Engineer: The target is a putative PepSY-like beta-lactamase inhibitor from Christiangramia, and the binder is a helical miniprotein of 90 residues.

Target sequence: MKRFIYAGVFALSISVMSCQENNKEEETVPEAVKTAFQKKYPGENDPDWEKDDHGYWESHFKKDGEKYRADFNADGTWVETENDVKKKELPEVILNIIEKDYSEYEITEVEHVQSATKGEFFDVEFKQKGKNKDVMFKPDGTIIK

Starting binder: MPTVSPEEFLEFMRRLLARTRGESFLRKARKYMFRFAAAKGISAAALEAALERVRDELREELGIDEDLYEQLKEVARELEEELRAEAEAQ

The two are predicted to dock like this:
């Protein structure tokens, strides 16, 4: 998907930017979104932006050699940030729960997520004989929905 | 009674698969299915029905096997409370 853009729709400054949303062209990341990204991730310049079909903006960037995705509403409200992690990066309490209660499953993916609505959690994807299951753990091991 | 056409829903599923490239597919499906349904004002039941209407295309065109298909339906059902809350907030 690509192109066209520009300008913030809910700017608190007087900047009057024409936004041709009907043209669906490319790459006009709203100013509010760029500002929110720069504020949240200072020092991360020039992420790769992608707009989803539902008006969210998704940034792809690297931080300390790790790939991240941070999602924003068009008005600049942060939604969530995520990155893949390895099983060994899970908090020990979660590893113990997995050994105790999920030992019959293979772990296929682990994501570390910071969510505006759910806070910090780890999303662990399990698989057993073609049956997949995702479990979201708070860092303290509490399972959430 | 909002619904979504089979063609529109199948295009959504094509984009979902391309976007995830296999990593954490079910969590990503949960996220994007919520966004899709919330944007269109459709219920979890309508979302599950949309999956059912394109089951053959999901298998034949997108390679989604029966086990993954049933898990996608479970994901749709799990969204019921969130979608209801979203509809009430409007």
């Amino acid at each position: 998907m690509k192109r066209f853009i520009y300008a913030g729709v809910f700017a608190l400054s007087i900047s009057v930017m024409s936004c041709q949303e009907n043209n669906k062209e490319e790459e006009t990341v709203p100013e509010a979104v760029k500002t929110a990204f720069q504020k949240k991730y200072p020092g991360e310049n020039d992420p790769d932006w992608e707009k989803d079909d539902h008006g969210y903006w998704e940034s792809h960037f690297k931080k300390d050699g790790e790939k991240y995705r941070a999602d924003f509403n068009a008005d600049g409200t942060w939604v969530e940030t995520e990155n893949d992690v390895k099983k060994k990066e899970l908090p020990e309490v979660i590893l113990n729960i997995i050994e105790k209660d999920y030992s019959e499953y293979e772990i296929t993916e682990v994501e570390h997520v910071q969510s505006a609505t759910k806070g910090e959690f780890f999303d662990v994807e399990f698989k057993q004989k073609g049956k997949n299951k995702d479990v979201m753990f708070k860092p303290d091991g509490t399972i959430i929905k | 009674m909002p619904t979504v056409s089979p063609e529109e829903f199948l295009e959504f599923m094509r984009r979902l698969l391309a976007r995830t490239r296999g990593e954490s597919f079910l969590r990503k499906a949960r996220k994007y299915m919520f966004r899709f349904a919330a944007a269109k004002g459709i219920s979890a039941a309508a979302l599950e029905a949309a999956l059912e209407r394109v089951r053959d295309e999901l298998r034949e065109e997108l390679g989604i096997d029966e086990d993954l298909y049933e898990q996608l339906k479970e994901v749709a059902r799990e969204l019921e409370e969130e979608l209801r809350a979203e509809a009430e907030a409007q």

What is the site like?

Analyst: It is mostly beta strands, rich in acidic residues such as the target's Asp52, Glu58, Asp71, Glu80, Glu82 and Glu111. The binder's helix 2 faces them with Arg27, Lys28, Lys31 and Arg35. All structures and binding effects here are computed predictions, not measurements.

Engineer: The first round is P6D, in helix 1. What happens?

Analyst: It is predicted to be neutral. Neither proline nor aspartate makes lasting contact with the target, and the starting design remains the incumbent, the best so far.

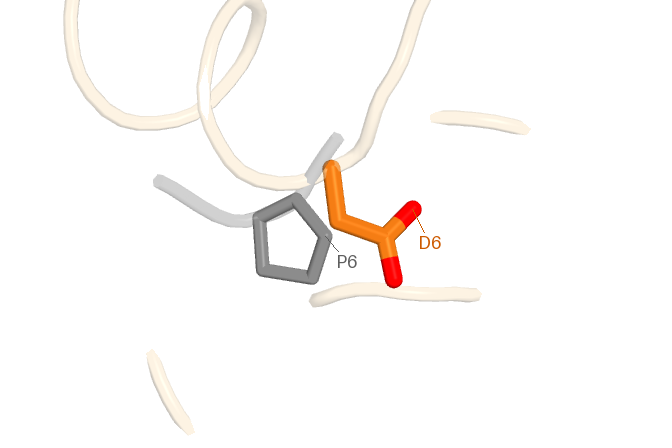
P6D, with the old side chain gray and the new one orange; target residues, blue in close-ups, are too distant to appear. In every panel, a dashed line is a polar contact in that particular model; the description keeps to bonds found in a majority of the models.

Engineer: And G22K, in the loop before helix 2?

Analyst: The modelled interface deteriorates, so glycine stays. The binder's Gly22 has no stable target contact, and the variant cannot be placed reliably. The loop may need glycine's backbone freedom, but the contacts don't settle that.

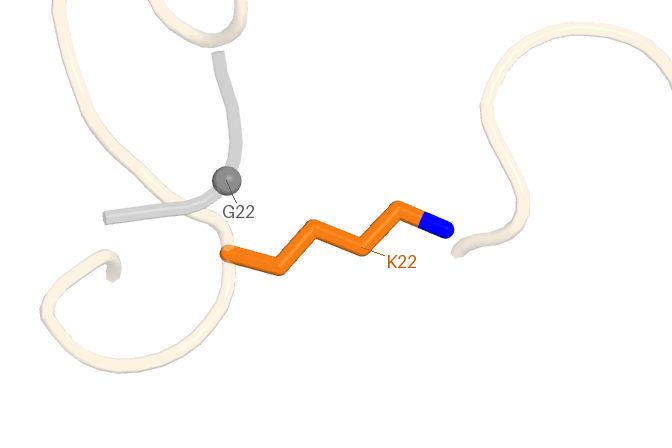
G22K, with no target residue near enough to draw.

Engineer: What about L26E, early in helix 2?

Analyst: That is predicted to be beneficial and becomes the incumbent. Leucine rests against the target's Asn132, whereas glutamate lies against its Asp134 and hydrogen-bonds to that residue's backbone, which plausibly outweighs the neighbouring negative charge. The pose also shifts, and the backbone of the binder's Phe25 gains a hydrogen bond to target Glu125.

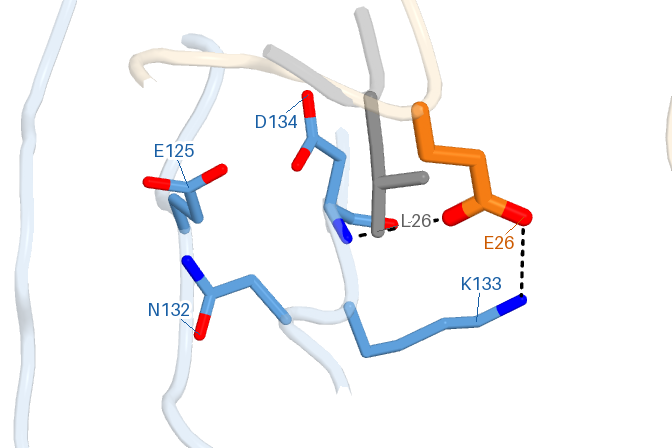
L26E with target Glu125, Asn132, Lys133 and Asp134.

Engineer: How does F36L fare, further along that helix?

Analyst: It is predicted to be deleterious and is dropped. Phenylalanine only grazes the target's His54 and leucine packs against it, so this contact doesn't explain the loss.

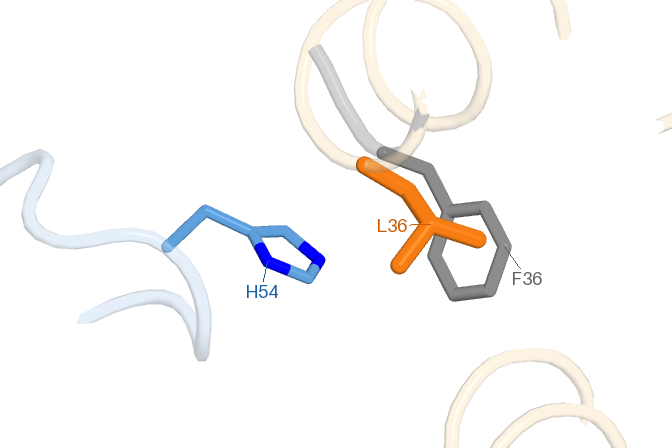
F36L beside target His54.

Engineer: What does Q71A do in helix 4?

Analyst: The modelled interface deteriorates sharply, and glutamine stays. The binder's Gln71 leans on the target's Lys131 and hydrogen-bonds to the backbone of its Asn132. Alanine's side chain cannot make that bond, and the variant has no dependable placement, suggesting a lost anchor.

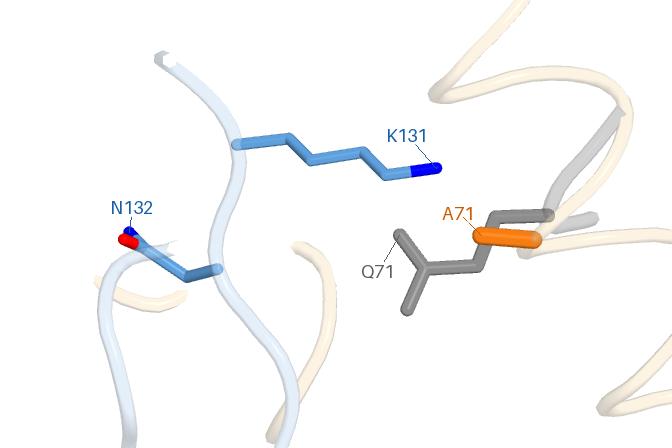
Q71A with target Lys131 and Asn132.

Engineer: And S24P, just before helix 2?

Analyst: The modelled interface improves, giving a new incumbent. Serine hydrogen-bonds to the target's Glu111 and, through its backbone, to Glu109. Proline instead packs against both and against target Asp123, and its ring may steady the entry into the helix. The binder's Arg19 also gains salt bridges to target Asp52 and Glu58.

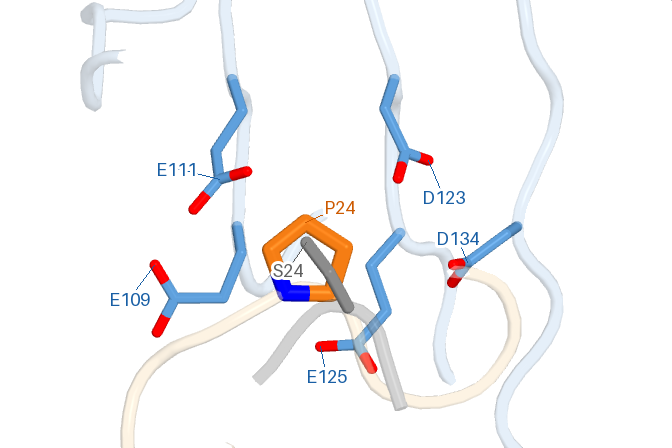
S24P with target Glu109, Glu111, Asp123, Glu125 and Asp134.

Engineer: This round combines Y32H/D67M, in helices 2 and 4. What follows?

Analyst: The pair is predicted to be neutral, so the incumbent stands. Tyrosine packs against target Asp52 and hydrogen-bonds to Glu58, while histidine only brushes Asp52 and His54. Methionine keeps aspartate's contact with target Lys131 and adds Lys129. A loss and a gain might cancel, but neither edit is isolated.

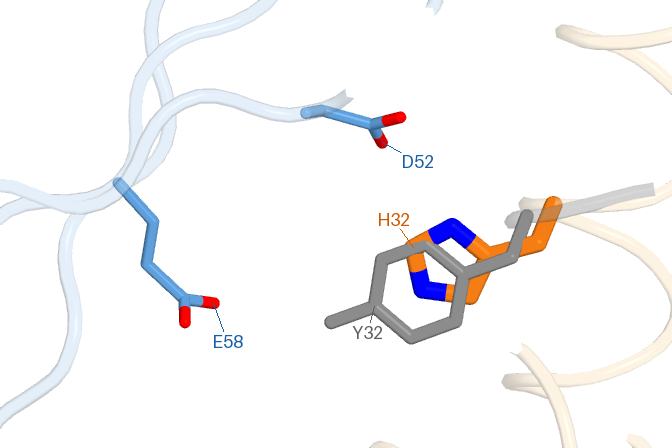
Y32H with target Asp52 and Glu58.

Engineer: What about I42L, in the loop after helix 2?

Analyst: It is predicted to be beneficial and is carried forward. Neither side chain holds a target contact, so the effect is presumably indirect. The binder's Phe25 now packs against target Glu125 and Asp134. Its Glu23 loses a salt bridge to target Arg69 but escapes the like charges of Glu82 and Glu111.

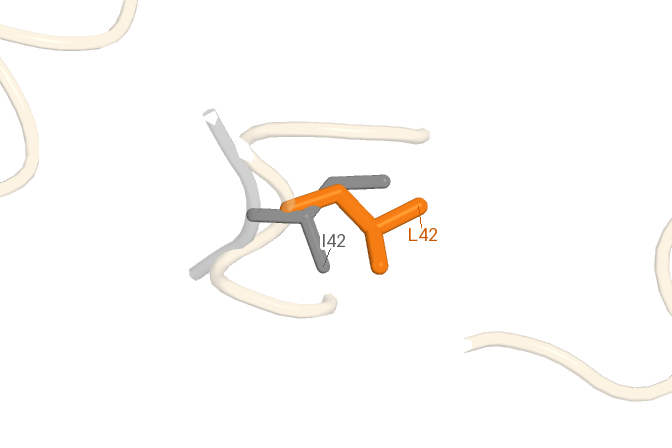
I42L, with no target residue within drawing range.

Engineer: How does Y32N do in helix 2?

Analyst: The modelled interface deteriorates badly, and the edit is discarded. In this incumbent the binder's Tyr32 lies against target Asp52 and Glu58 and hydrogen-bonds to Glu58 and Arg69. Asparagine, probably too short to reach them, merely skims target His54. The pose shifts, and binder Arg19 loses salt bridges to target Glu50 and Asp52.

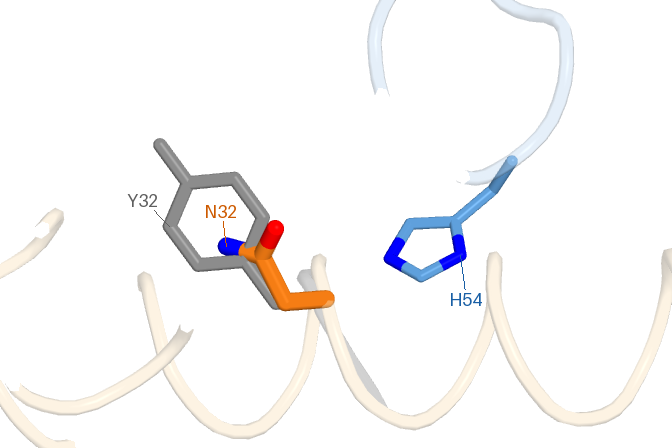
Y32N near target His54, with the old binder laid onto the new pose.

Engineer: And R27Y/K28R, in the same helix?

Analyst: Together they are predicted to be strongly deleterious, so neither is kept. The binder's Arg27 forms salt bridges with target Glu80, Glu82, Glu111 and Asp123. Tyrosine retains some packing and hydrogen-bonds to Glu80, but has no charge. Binder Arg28 preserves lysine's bridges to target Glu82 and Glu111. That makes R27Y the likelier cause, though unproven.

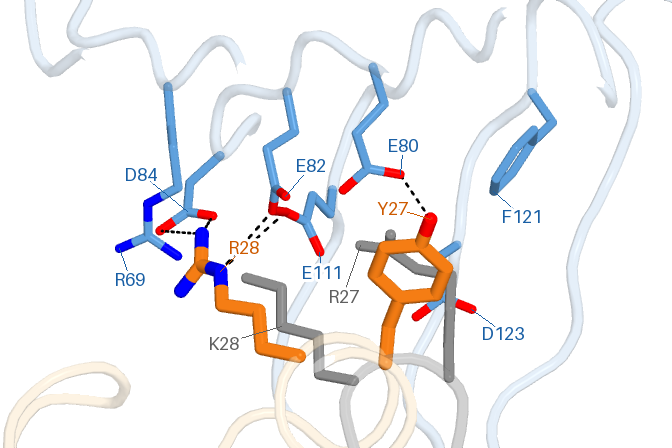
R27Y/K28R with target Arg69, Glu80, Glu82, Glu111, Phe121 and Asp123.

Engineer: What does Y32R give?

Analyst: A large deterioration of the modelled interface, so tyrosine stays. The variant cannot be positioned with confidence, leaving no clear replacement for tyrosine's contacts with target Asp52, Glu58 and Arg69. Positive charge apparently cannot stand in for the ring and hydroxyl, even beside acidic residues.

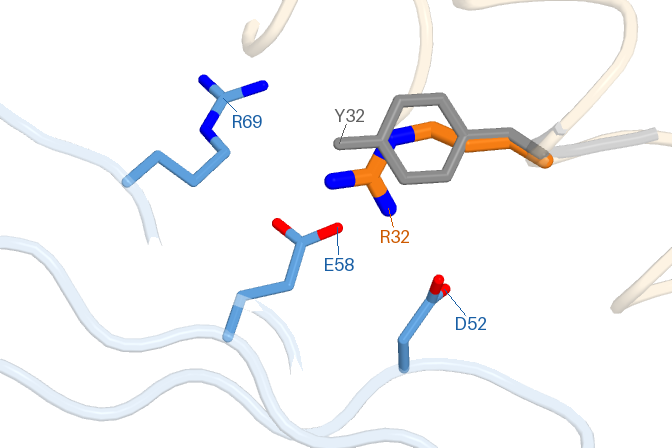
Y32R laid onto the earlier design's pose, with target Asp52, Glu58 and Arg69.

Engineer: And A38R, near the end of helix 2?

Analyst: It is predicted to be highly deleterious and is rejected. Alanine sits against the target's His54, while arginine hardly reaches its Tyr56. The pose shifts, and binder Phe25 and Glu26 lose contacts with target Asp134. The extra bulk may unseat the helix.

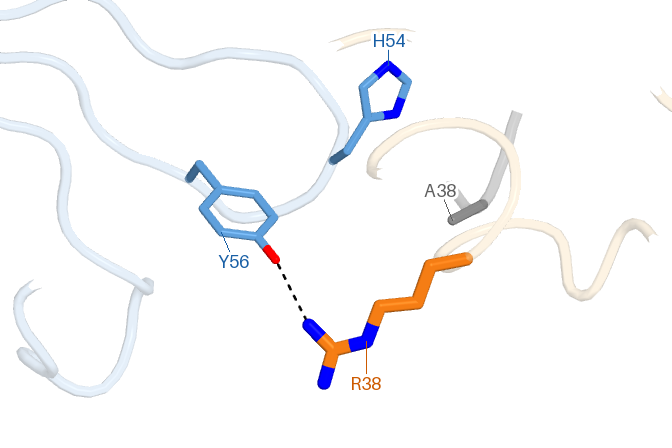
A38R with target His54 and Tyr56.

Engineer: What comes of F34H/L68R, in helices 2 and 4?

Analyst: The modelled interface improves, and both edits enter the incumbent. Phenylalanine only grazes target His54, and histidine has no lasting contact. At binder position 68, leucine's faint touch on target Asn132 gives way to an arginine salt bridge with Glu125. That bridge is a plausible reason, but the round doesn't separate the edits.

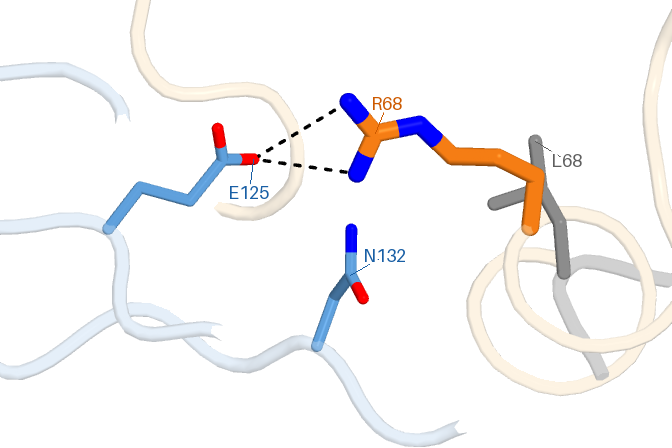
L68R with target Glu125 and Asn132.

Engineer: How about A39K, late in helix 2?

Analyst: This one is predicted to be severely deleterious, so alanine stays. Both side chains pack against target His54, but with lysine the binder's Arg19 and Tyr32 lose contacts with target Asp52, and its Lys31 loses a bridge to target Glu58. A long side chain here seems to disturb the nearby network.

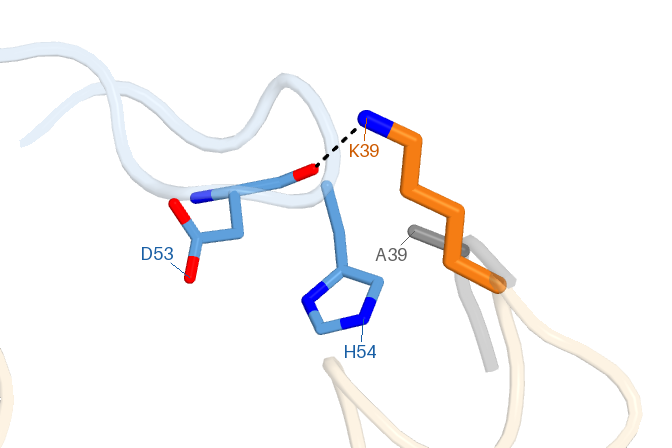
A39K with target Asp53 and His54.

Engineer: And E23Q/R68L, in the loop before helix 2 and in helix 4?

Analyst: The modelled interface deteriorates greatly, and the incumbent holds. The binder's Glu23, though close to several acids, now pairs with target Arg69 again, and its Arg68 pairs with target Glu125. The edits remove both charges and no reliable pose emerges, so the blame cannot be divided.

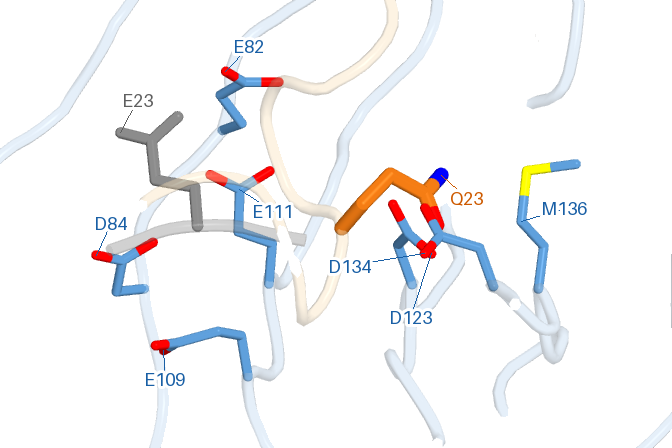
E23Q laid onto the earlier design's pose, with target residues including Glu82, Asp84, Glu109 and Glu111.

Engineer: What about P24R/E26D, around the start of helix 2?

Analyst: The combination is predicted to be strongly deleterious and is set aside. Arginine forms salt bridges with target Asp84, Glu109 and Glu111 but lacks proline's packing on Val110 and Asp123. Aspartate keeps the bond to the backbone of target Asp134, while the bond from its own backbone is gone. Binder Arg19 loses bridges too. Either edit could be responsible.

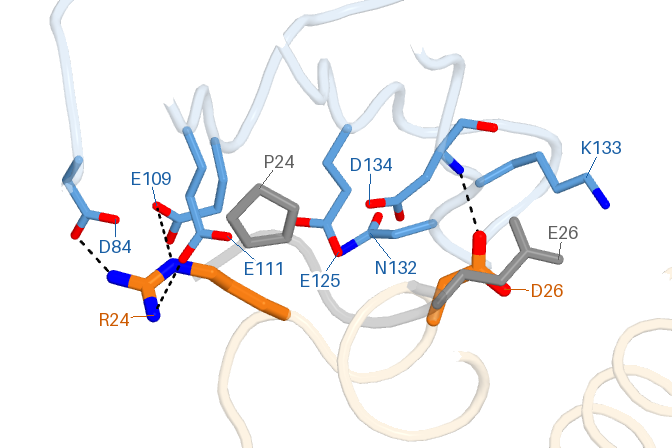
P24R/E26D with target residues including Asp84, Glu109, Glu111 and Asp134.

Engineer: What happens with E26R?

Analyst: The modelled interface deteriorates steeply, so glutamate stays. Arginine still packs against target Asp134 and bonds to it through the binder's backbone, but forms no salt bridge and loses glutamate's bond to the target's backbone. Accepting that hydrogen bond appears to matter more than complementing the nearby charge.

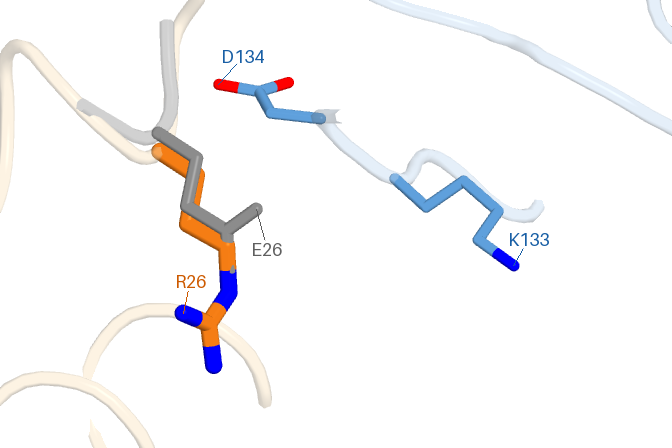
E26R with target Lys133 and Asp134.

Engineer: And Q71I, in helix 4?

Analyst: It is predicted to be highly deleterious and is not kept. Isoleucine touches target Asn132 but cannot hydrogen-bond to its backbone as glutamine does. Together with Q71A, this suggests that the position needs the polar bond.

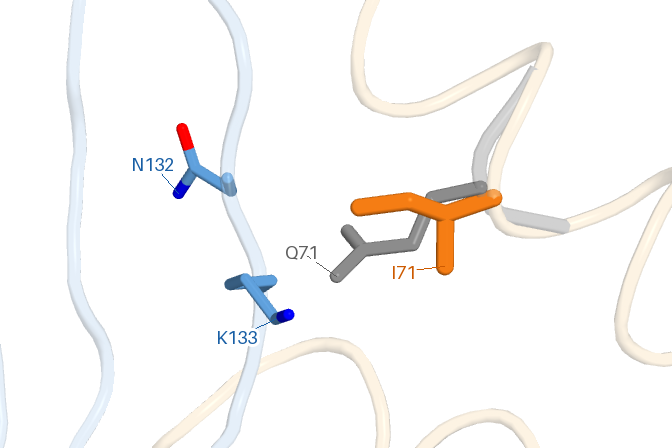
Q71I with target Asn132 and Lys133.

Engineer: How does F36L fare on the present incumbent?

Analyst: The modelled interface deteriorates sharply, and phenylalanine stays. Its ring now rests on target Asp53, whereas leucine contacts His54. Binder Arg19 and Lys31 lose their bridges to target Asp52 and Glu58, respectively, so the ring may help keep this region aligned.

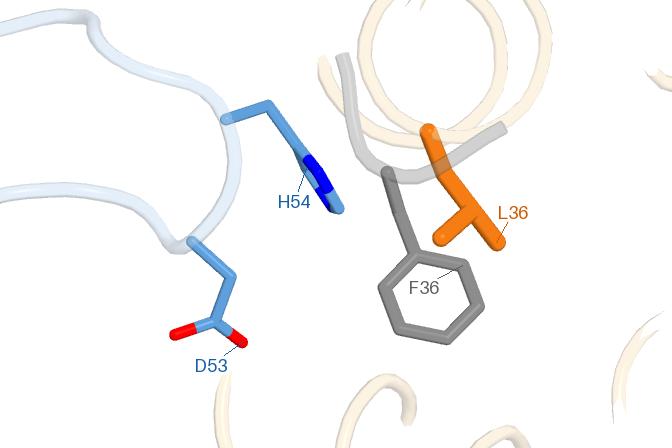
F36L with target Asp53 and His54.

Engineer: Which design is best overall?

Analyst: The one carrying S24P/L26E/F34H/I42L/L68R. It is predicted to be far better than the start, with a confidently modelled interface.

Final binder: MPTVSPEEFLEFMRRLLARTRGEPFERKARKYMHRFAAAKGLSAAALEAALERVRDELREELGIDEDRYEQLKEVARELEEELRAEAEAQ

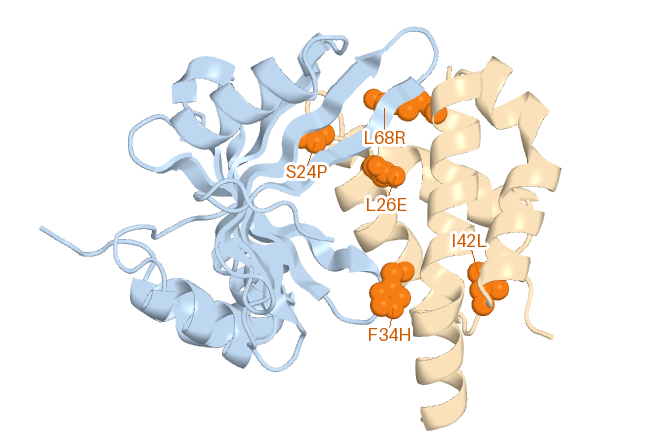
The final complex, with the target pale blue, the binder pale orange and side chains that differ from the start as orange spheres.

Engineer: What does this target want from a binder?

Analyst: The predictions favor positive side chains facing its acidic strands: the binder's Arg27, Lys28, Lys31 and Arg35, flanked by Arg15, Arg19 and Arg68. Their individual roles are inferred mostly from contacts. Also favored are side chains that hydrogen-bond to the target's backbone, with binder Glu26 reaching target Asp134 and binder Gln71 reaching target Asn132.

For shape, the models prefer a binder with Gly22 and Pro24 before helix 2, aromatic Tyr32 and Phe36 along it, small Ala38 and Ala39 against the target's His54, and Leu42 in the following loop. They argue against trading those backbone bonds for nonpolar contact, and against adding positive charge simply because the site is acidic: the single edits placing lysine or arginine at binder positions 22, 26, 32, 38 and 39 are all predicted to be deleterious.